The antibody Fv studied here covers a surface of the response regulator GraR from Malaciobacter molluscorum where helices and loops set nonpolar side chains among charged ones. All structures and all gains or losses in binding come from computation, and none has been checked by experiment.

Target sequence: MLEVNGLFLYLNQNIAEYKENTIELSKKEFQLLYSLLKSADKIVSRETLLEVLWSDVDFVDDNTLSVNMTRVRKRLEDLGISEVIETKRGQGYKIAVRW

Starting design: VH: QVQLVQSGAEVKKPGSSVKVSCKASGGTFGTGALSWVRQAPGQGLEWMGWILSIFGRTNYAQKFQGRVIITADESSNTAYMELNSLKSEDTAVYYCAKRTYYYSEGDGKTTVQLADIWGQGTMVTVSS VL: DIVLTQTPLSLPVSLGDQASISCRSSQSLLSSNGDNYLHWYLQKPGQSPKLLIYKASNRISGVPDRFSGSGSGTDFTLKISRVEAEDLGVYFCSQFVYKGRMTFGAGTKLELK

Numbering runs sequentially along each chain, without an antibody numbering scheme. Binder residues are marked heavy or light, and all others belong to the target. At the outset, heavy CDR-H2 covers Leu11, Gln31, Tyr34 and Val52, heavy CDR-H3 lies along Ile43, Ser45 and Glu47, and the light chain faces Arg46, Leu50, Asp61 and Asp62. Each step is compared with the working design, the best one so far.

## Step 1: heavy 103

Problem: Heavy Tyr103 in CDR-H3 packs against Ile43 and Ser45. What does heavy p.Tyr103Val do?

Solution: It is predicted to boost binding and enters the working design. Valine keeps the same partners, which suggests that a compact nonpolar group suits this patch and the aromatic ring is unnecessary.

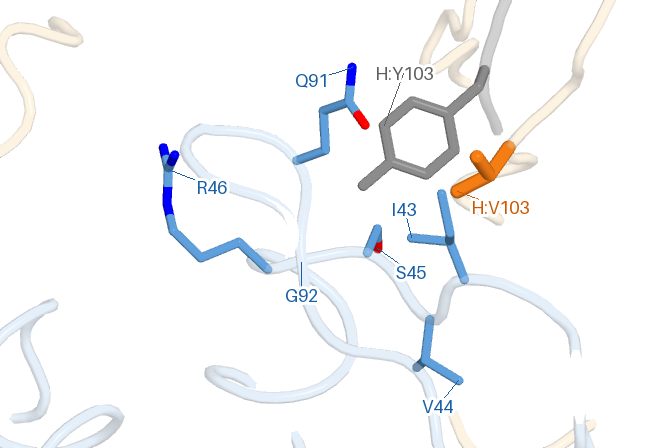
Heavy p.Tyr103Val is shown near Ile43 and Ser45, with the old side chain gray, the new one orange and target residues blue. Each close-up shows one of several predicted models, with close polar atoms joined by dashes; only those that persist from model to model count as bonds in the text.

## Step 2: light 37

Problem: Light Tyr37 in CDR-L1 hydrogen-bonds to Arg46. How does light p.Tyr37Lys fare?

Solution: Predicted binding is about the same, so tyrosine stays. Lysine forms a salt bridge with Asp62, and light Ser31 gains a hydrogen bond to that residue. These gains may simply offset the lost bond to Arg46.

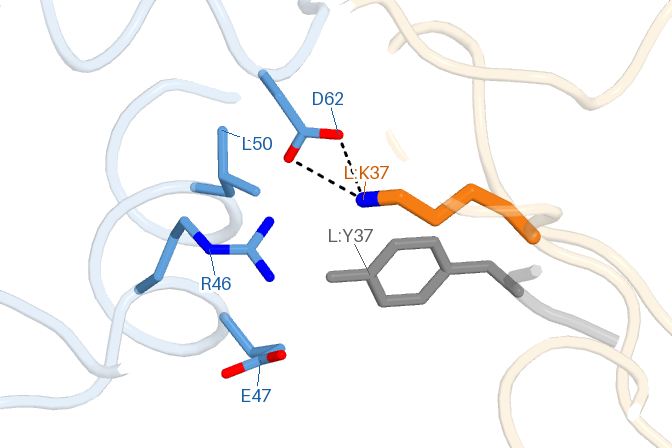
Light p.Tyr37Lys is shown with Arg46, Glu47, Leu50 and Asp62.

## Step 3: heavy 55 and 59, light 101

Problem: In CDR-H2, heavy Phe55 rests on Leu11, Gln31 and Tyr34, and heavy Asn59 hydrogen-bonds to Asp56. Light Arg101 in CDR-L3 grazes Asp56. What follows from heavy p.Phe55Tyr + heavy p.Asn59Thr + light p.Arg101Asn?

Solution: The variant is expected to be a much weaker binder and is dropped. Heavy Tyr55 keeps the packing, adds Phe30 and bonds to the Gln31 backbone, but the other new residues only skim the target. The heavy Ala33 backbone also loses its bond to Glu51. Lost polar contacts or the cost of burying a hydroxyl could be responsible.

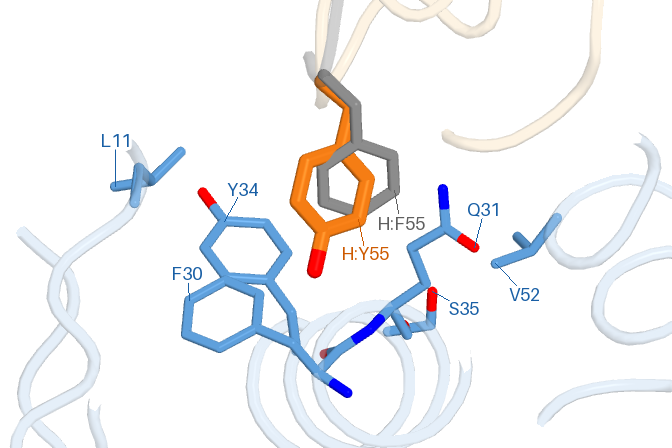
Heavy p.Phe55Tyr is shown among Leu11, Phe30, Gln31 and Tyr34.

## Step 4: heavy 54, light 35 and 37

Problem: Heavy Ile54 in CDR-H2 lies against Tyr34. In CDR-L1, light Asp35 forms a salt bridge with Arg46 while sitting near the like-charged Glu47, and light Tyr37 bonds to Arg46. What is the effect of heavy p.Ile54Lys + light p.Asp35Asn + light p.Tyr37Arg?

Solution: The set is computed to be highly unfavorable and is discarded. The variant cannot be placed reliably on the target, so its contacts are unknown. Plausibly, charging a nonpolar contact and making the loop beside Arg46 more positive both hurt.

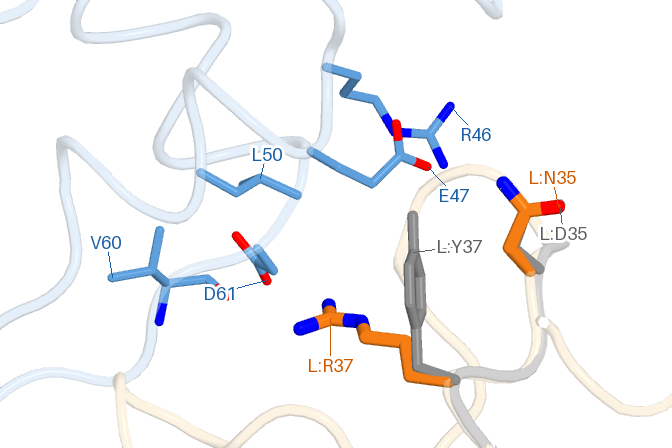
Light p.Tyr37Arg + light p.Asp35Asn are shown near Arg46 and Glu47, with the variant laid onto the earlier design's pose.

## Step 5: heavy 33 and 57, light 37

Problem: Heavy Ala33 in CDR-H1 bonds to Glu51 through its backbone. Heavy Arg57 in CDR-H2, close to the positive Lys27, hydrogen-bonds to Gln31 and the backbone of Val52 and Trp54. Light Tyr37 bonds to Arg46. How does heavy p.Ala33Arg + heavy p.Arg57Val + light p.Tyr37Arg compare?

Solution: It scores far below the working design, which stands. Heavy Arg33 packs against Glu51 without a salt bridge, and neither heavy Val57 nor light Arg37 keeps a stable contact. Losing hydrogen bonds at all three sites is a likely cause.

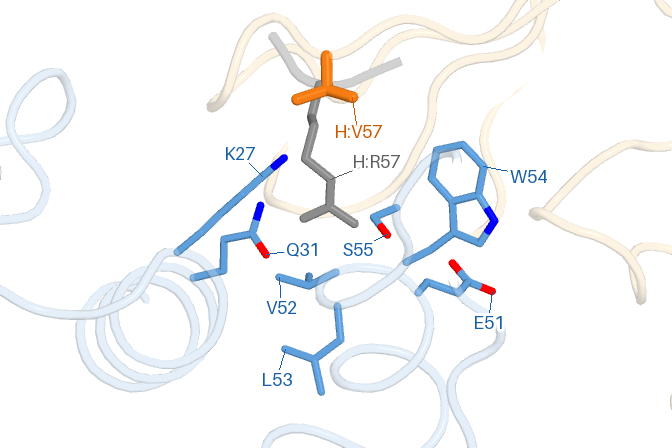
Heavy p.Arg57Val is shown with Lys27, Gln31, Val52 and Trp54.

## Step 6: heavy 55 and 57, light 98

Problem: Heavy Phe55 covers Leu11, Gln31 and Tyr34, heavy Arg57 bonds to Gln31 and nearby backbone, and light Tyr98 in CDR-L3 leans on Asp61. What comes of heavy p.Phe55Leu + heavy p.Arg57Asn + light p.Tyr98Thr?

Solution: The combination is predicted to diminish binding and is not kept. Heavy Leu55 no longer reaches Leu11, heavy Asn57 only brushes Lys27 and Gln31, and light Thr98 meets Phe59. The smaller side chains may leave the surface around Gln31 poorly filled.

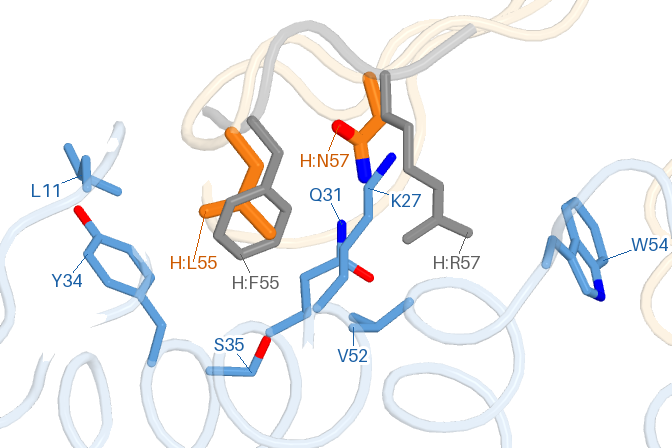
Heavy p.Arg57Asn + heavy p.Phe55Leu are shown with Leu11, Lys27, Gln31 and Tyr34.

## Step 7: heavy 57, light 33 and 98

Problem: Heavy Arg57 bonds to Gln31 and nearby backbone, close to Lys27. Light Asn33 in CDR-L1 packs against Asp62, and light Tyr98 against Asp61. What does heavy p.Arg57Asn + light p.Asn33Ser + light p.Tyr98His do?

Solution: This variant is predicted to bind better and becomes the working design. Heavy Asn57 bonds to Gln31 without placing a positive charge beside Lys27. Light Ser33 bonds to Arg46 and Asp62, although light Tyr37 lets go of Arg46, and light His98 touches Asp58. Heavy Asn57 also appears in step 6, so its value may depend on keeping heavy Phe55, or the light replacements may supply the gain.

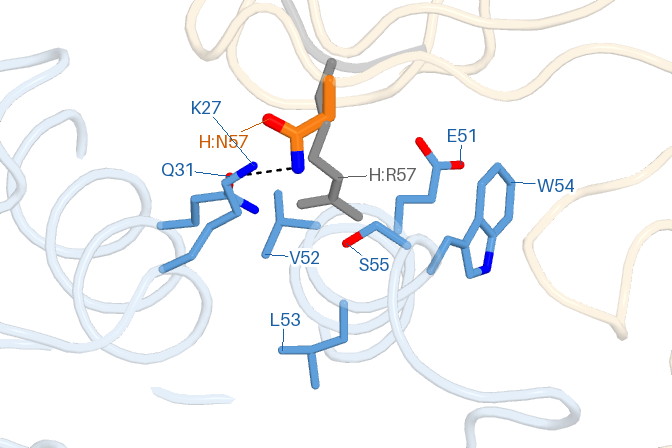
Heavy p.Arg57Asn is shown with Lys27, Gln31, Val52 and Trp54.

## Step 8: light 98

Problem: Light His98 rests against Asp58. How does light p.His98Gln fare?

Solution: The computed effect is roughly neutral, and histidine remains. Glutamine packs against Phe59 and makes a backbone-to-backbone hydrogen bond with Val60, while some heavy-chain packing is lost. This position seems to accept either polar side chain.

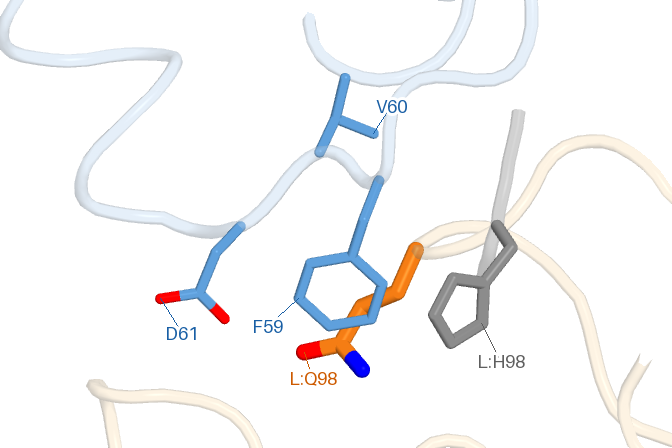
Light p.His98Gln is shown with Phe59, Val60 and Asp61, with the old binder laid onto the new pose.

## Step 9: heavy 31, 33 and 112, light 99

Problem: In CDR-H1, heavy Thr31 touches Tyr34 and bonds to Ser35, while heavy Ala33 touches Trp54 and bonds to Glu51 through its backbone. Heavy Val112 in CDR-H3 skims Ser45, Glu47 and Gln91, and light Lys99 in CDR-L3 lies on Val57 and Asp58. What follows from heavy p.Thr31Asp + heavy p.Ala33Thr + heavy p.Val112Thr + light p.Lys99Pro?

Solution: The result scores above the working design and takes its place. The binder shifts on the target: heavy Asp31 meets Thr48, heavy Thr33 packs against Glu51, and heavy Thr112 stays marginal. Light Pro99 settles against Leu50, Trp54 and Val60, a nonpolar cluster suited to its ring. The new fit as a whole may explain the gain, since no replacement is isolated.

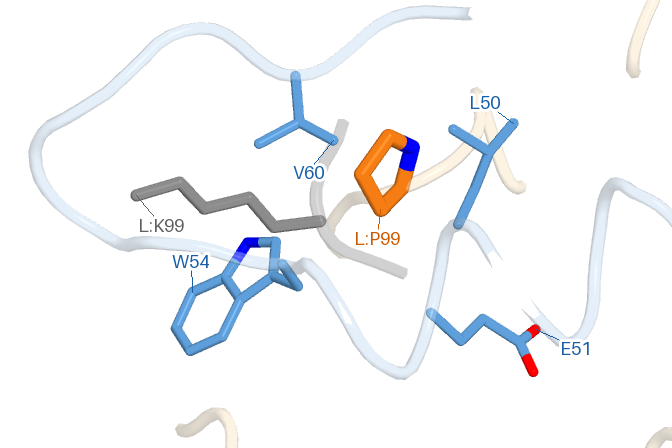
Light p.Lys99Pro is shown with Leu50, Trp54 and Val60, with the old binder laid onto the new pose.

## Step 10: heavy 33, 57 and 112

Problem: Heavy Thr33 packs against Glu51, heavy Asn57 bonds to Gln31, and heavy Thr112 grazes Glu47 and Gln91. What happens when heavy p.Thr33Ala + heavy p.Asn57Arg + heavy p.Thr112Val restores the starting residues?

Solution: The reversal is predicted to bind far worse and is set aside. Heavy Ala33 and heavy Arg57 recover their earlier hydrogen bonds, and heavy Val112 packs against Gln91. However, heavy Asp31 leaves Thr48, and light Pro99 leaves Leu50 and Trp54. The shifted fit probably depends on at least one of the replaced residues, and extra hydrogen bonds do not compensate.

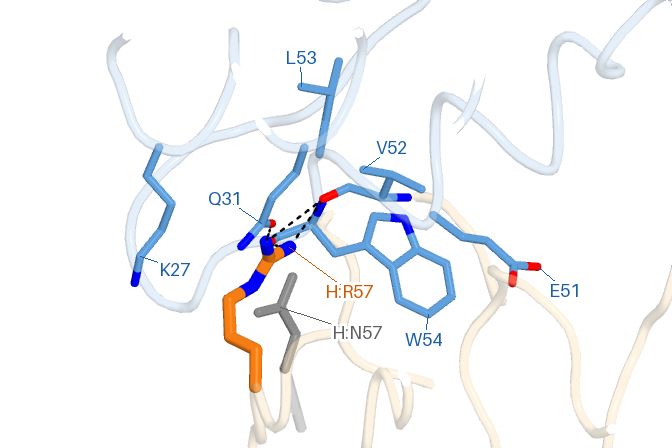
Heavy p.Asn57Arg is shown with Lys27, Gln31, Val52 and Trp54.

## Step 11: heavy 52, 54 and 55, light 100

Problem: In CDR-H2, heavy Leu52 packs against Glu51 and Val52, heavy Ile54 against Tyr34 and Lys38, and heavy Phe55 against Leu11, Gln31 and Tyr34. Light Gly100 in CDR-L3 brushes Trp54. How does heavy p.Leu52Pro + heavy p.Ile54Lys + heavy p.Phe55Ile + light p.Gly100Glu compare?

Solution: It is expected to be a far weaker binder, and the working design is retained. No dependable bound arrangement emerges. Proline may distort the loop, lysine may repel Lys38, and isoleucine lacks the broad ring of phenylalanine. Step 4 also contains heavy Lys54, making it a suspect, though it is never tested alone.

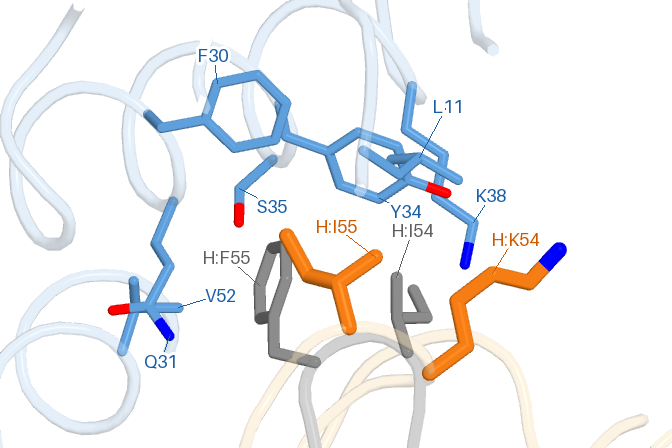
Heavy p.Phe55Ile + heavy p.Ile54Lys are shown with Leu11, Gln31, Tyr34 and Lys38.

## Step 12: heavy 32, 57 and 110

Problem: Heavy Gly32 in CDR-H1 lightly touches Glu51, heavy Asn57 bonds to Gln31, and heavy Thr110 in CDR-H3 rests on Gln91. What is the effect of heavy p.Gly32Glu + heavy p.Asn57Gln + heavy p.Thr110Met?

Solution: Predicted binding is greatly diminished, so none is adopted. Heavy Gln57 bonds to Gln31 and the Trp54 backbone, and the heavy Met110 backbone bonds to Gln91. Heavy Glu32 finds no lasting partner, and nearby packing against Thr48, Glu51 and Lys38 is lost. A larger, acidic residue near Glu51 may push these loops away.

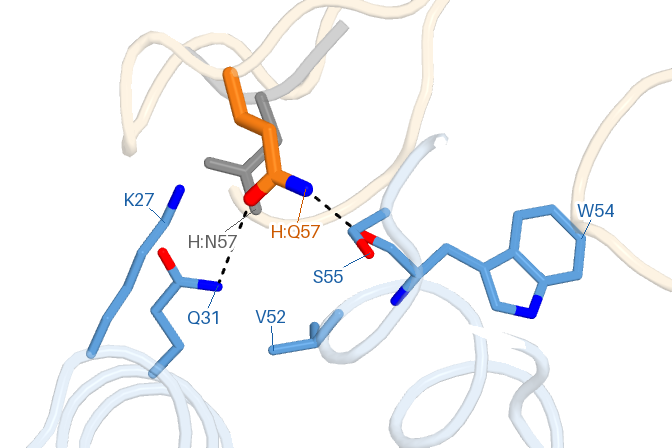
Heavy p.Asn57Gln is shown with Lys27, Gln31 and Trp54.

## Step 13: heavy 53

Problem: Heavy Ser53 in CDR-H2 has no persistent target contact. What does heavy p.Ser53Pro do?

Solution: The variant scores level with the working design, so serine stays. Proline makes no stable contact either. Light Pro99 loses its packing against Leu50, Trp54 and Val60, and the contacts do not explain why this costs so little.

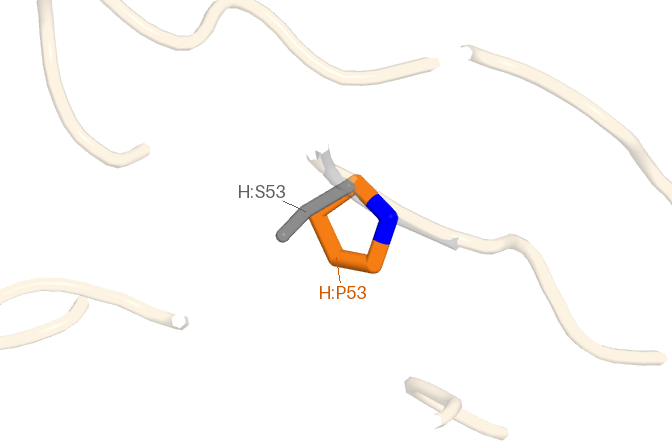
Heavy p.Ser53Pro is shown with no target residue close enough to draw.

## Step 14: heavy 52 and 59, light 32 and 101

Problem: Heavy Leu52 packs against Glu51 and Val52, and heavy Asn59 against Trp54. Light Ser32 in CDR-L1 bonds to Asp62, and light Arg101 forms a salt bridge with Asp56. What comes of heavy p.Leu52Ile + heavy p.Asn59Ser + light p.Ser32Ile + light p.Arg101Glu?

Solution: Binding is predicted to be essentially unchanged, and the set is not carried forward. Heavy Ile52 keeps the same partners, while both light residues give up their polar interactions. A hydrogen bond from heavy Ser59 to Asp56 and a new salt bridge between heavy Asp31 and Lys38 may balance those losses.

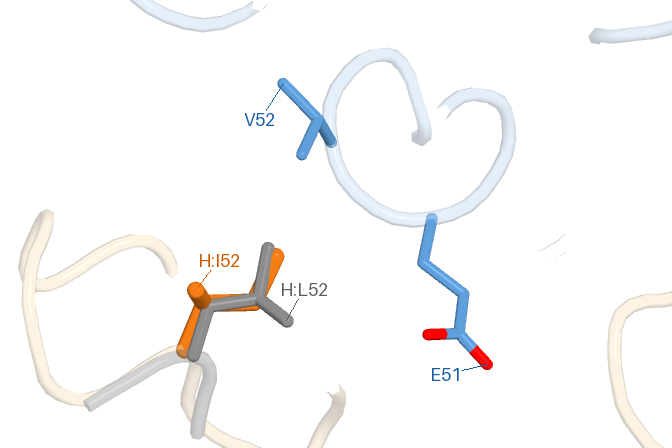
Heavy p.Leu52Ile is shown with Glu51 and Val52.

## Step 15: heavy 58 and 112, light 100

Problem: Heavy Thr58 in CDR-H2 and light Gly100 each graze Trp54, and heavy Thr112 skims Glu47 and Gln91. How does heavy p.Thr58Ser + heavy p.Thr112Glu + light p.Gly100Tyr fare?

Solution: The combination is computed to be unfavorable and is left out. Light Tyr100 packs against Trp54, Phe59 and Val60 and bonds to the Val60 backbone, but light Pro99 loses Val60. Heavy Ser58 has no stable contact, and heavy Glu112 sits near Glu47, where repulsion may outweigh the added packing.

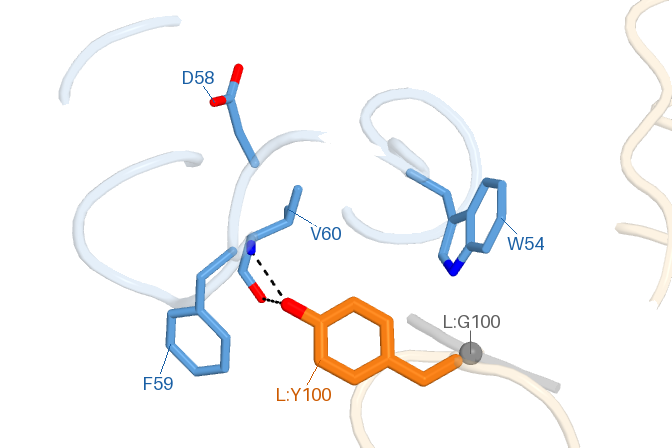
Light p.Gly100Tyr is shown with Trp54, Phe59 and Val60.

## What the target asks of a binder

The best design is the one from step 9, which also carries the replacements from steps 1 and 7. It is predicted to bind far better than the starting design, with a confidently modelled interface.

Final design: VH: QVQLVQSGAEVKKPGSSVKVSCKASGGTFGDGTLSWVRQAPGQGLEWMGWILSIFGNTNYAQKFQGRVIITADESSNTAYMELNSLKSEDTAVYYCAKRTYYVSEGDGKTTTQLADIWGQGTMVTVSS VL: DIVLTQTPLSLPVSLGDQASISCRSSQSLLSSSGDNYLHWYLQKPGQSPKLLIYKASNRISGVPDRFSGSGSGTDFTLKISRVEAEDLGVYFCSQFVHPGRMTFGAGTKLELK

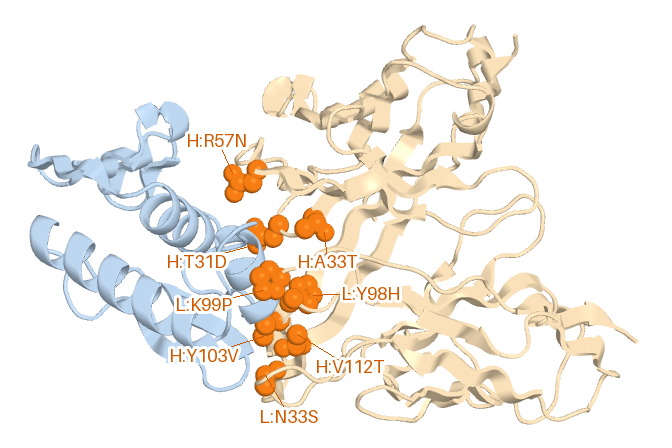
The final complex is shown with the target pale blue, the binder pale orange and the side chains that differ from the start as orange spheres.

The predictions favor a nonpolar CDR-H2, with heavy Phe55 over Leu11, Gln31 and Tyr34, heavy Ile54 against Tyr34 and Lys38, and leucine or isoleucine at heavy 52 against Glu51 and Val52. Heavy Trp50 covers Trp54, and the short, neutral heavy Asn57 bonds to Gln31. In CDR-H3, heavy Tyr101 lies against Glu47, and compact heavy Val103 suits Ile43 and Ser45. Valine there is the only gain traced to a single replacement.

On the light chain, the favored design offers hydroxyl groups to charged residues: light Ser32 to Asp62, light Ser33 to Arg46, and light Tyr37 to Arg46 and Glu47. Light Lys55 pairs with Glu47, and light His98 bonds to Glu51. Light Pro99 meets Leu50, Trp54 and Val60, and is best kept with its companions from step 9: heavy Asp31, heavy Thr33 and heavy Thr112.

The predictions lean against lysine at heavy 54, arginine at light 37, glutamate at heavy 32 or heavy 112, and exchanging heavy Phe55, though all of that evidence comes from combined replacements. Overall, they favor close packing and compatible charges over simply adding hydrogen bonds.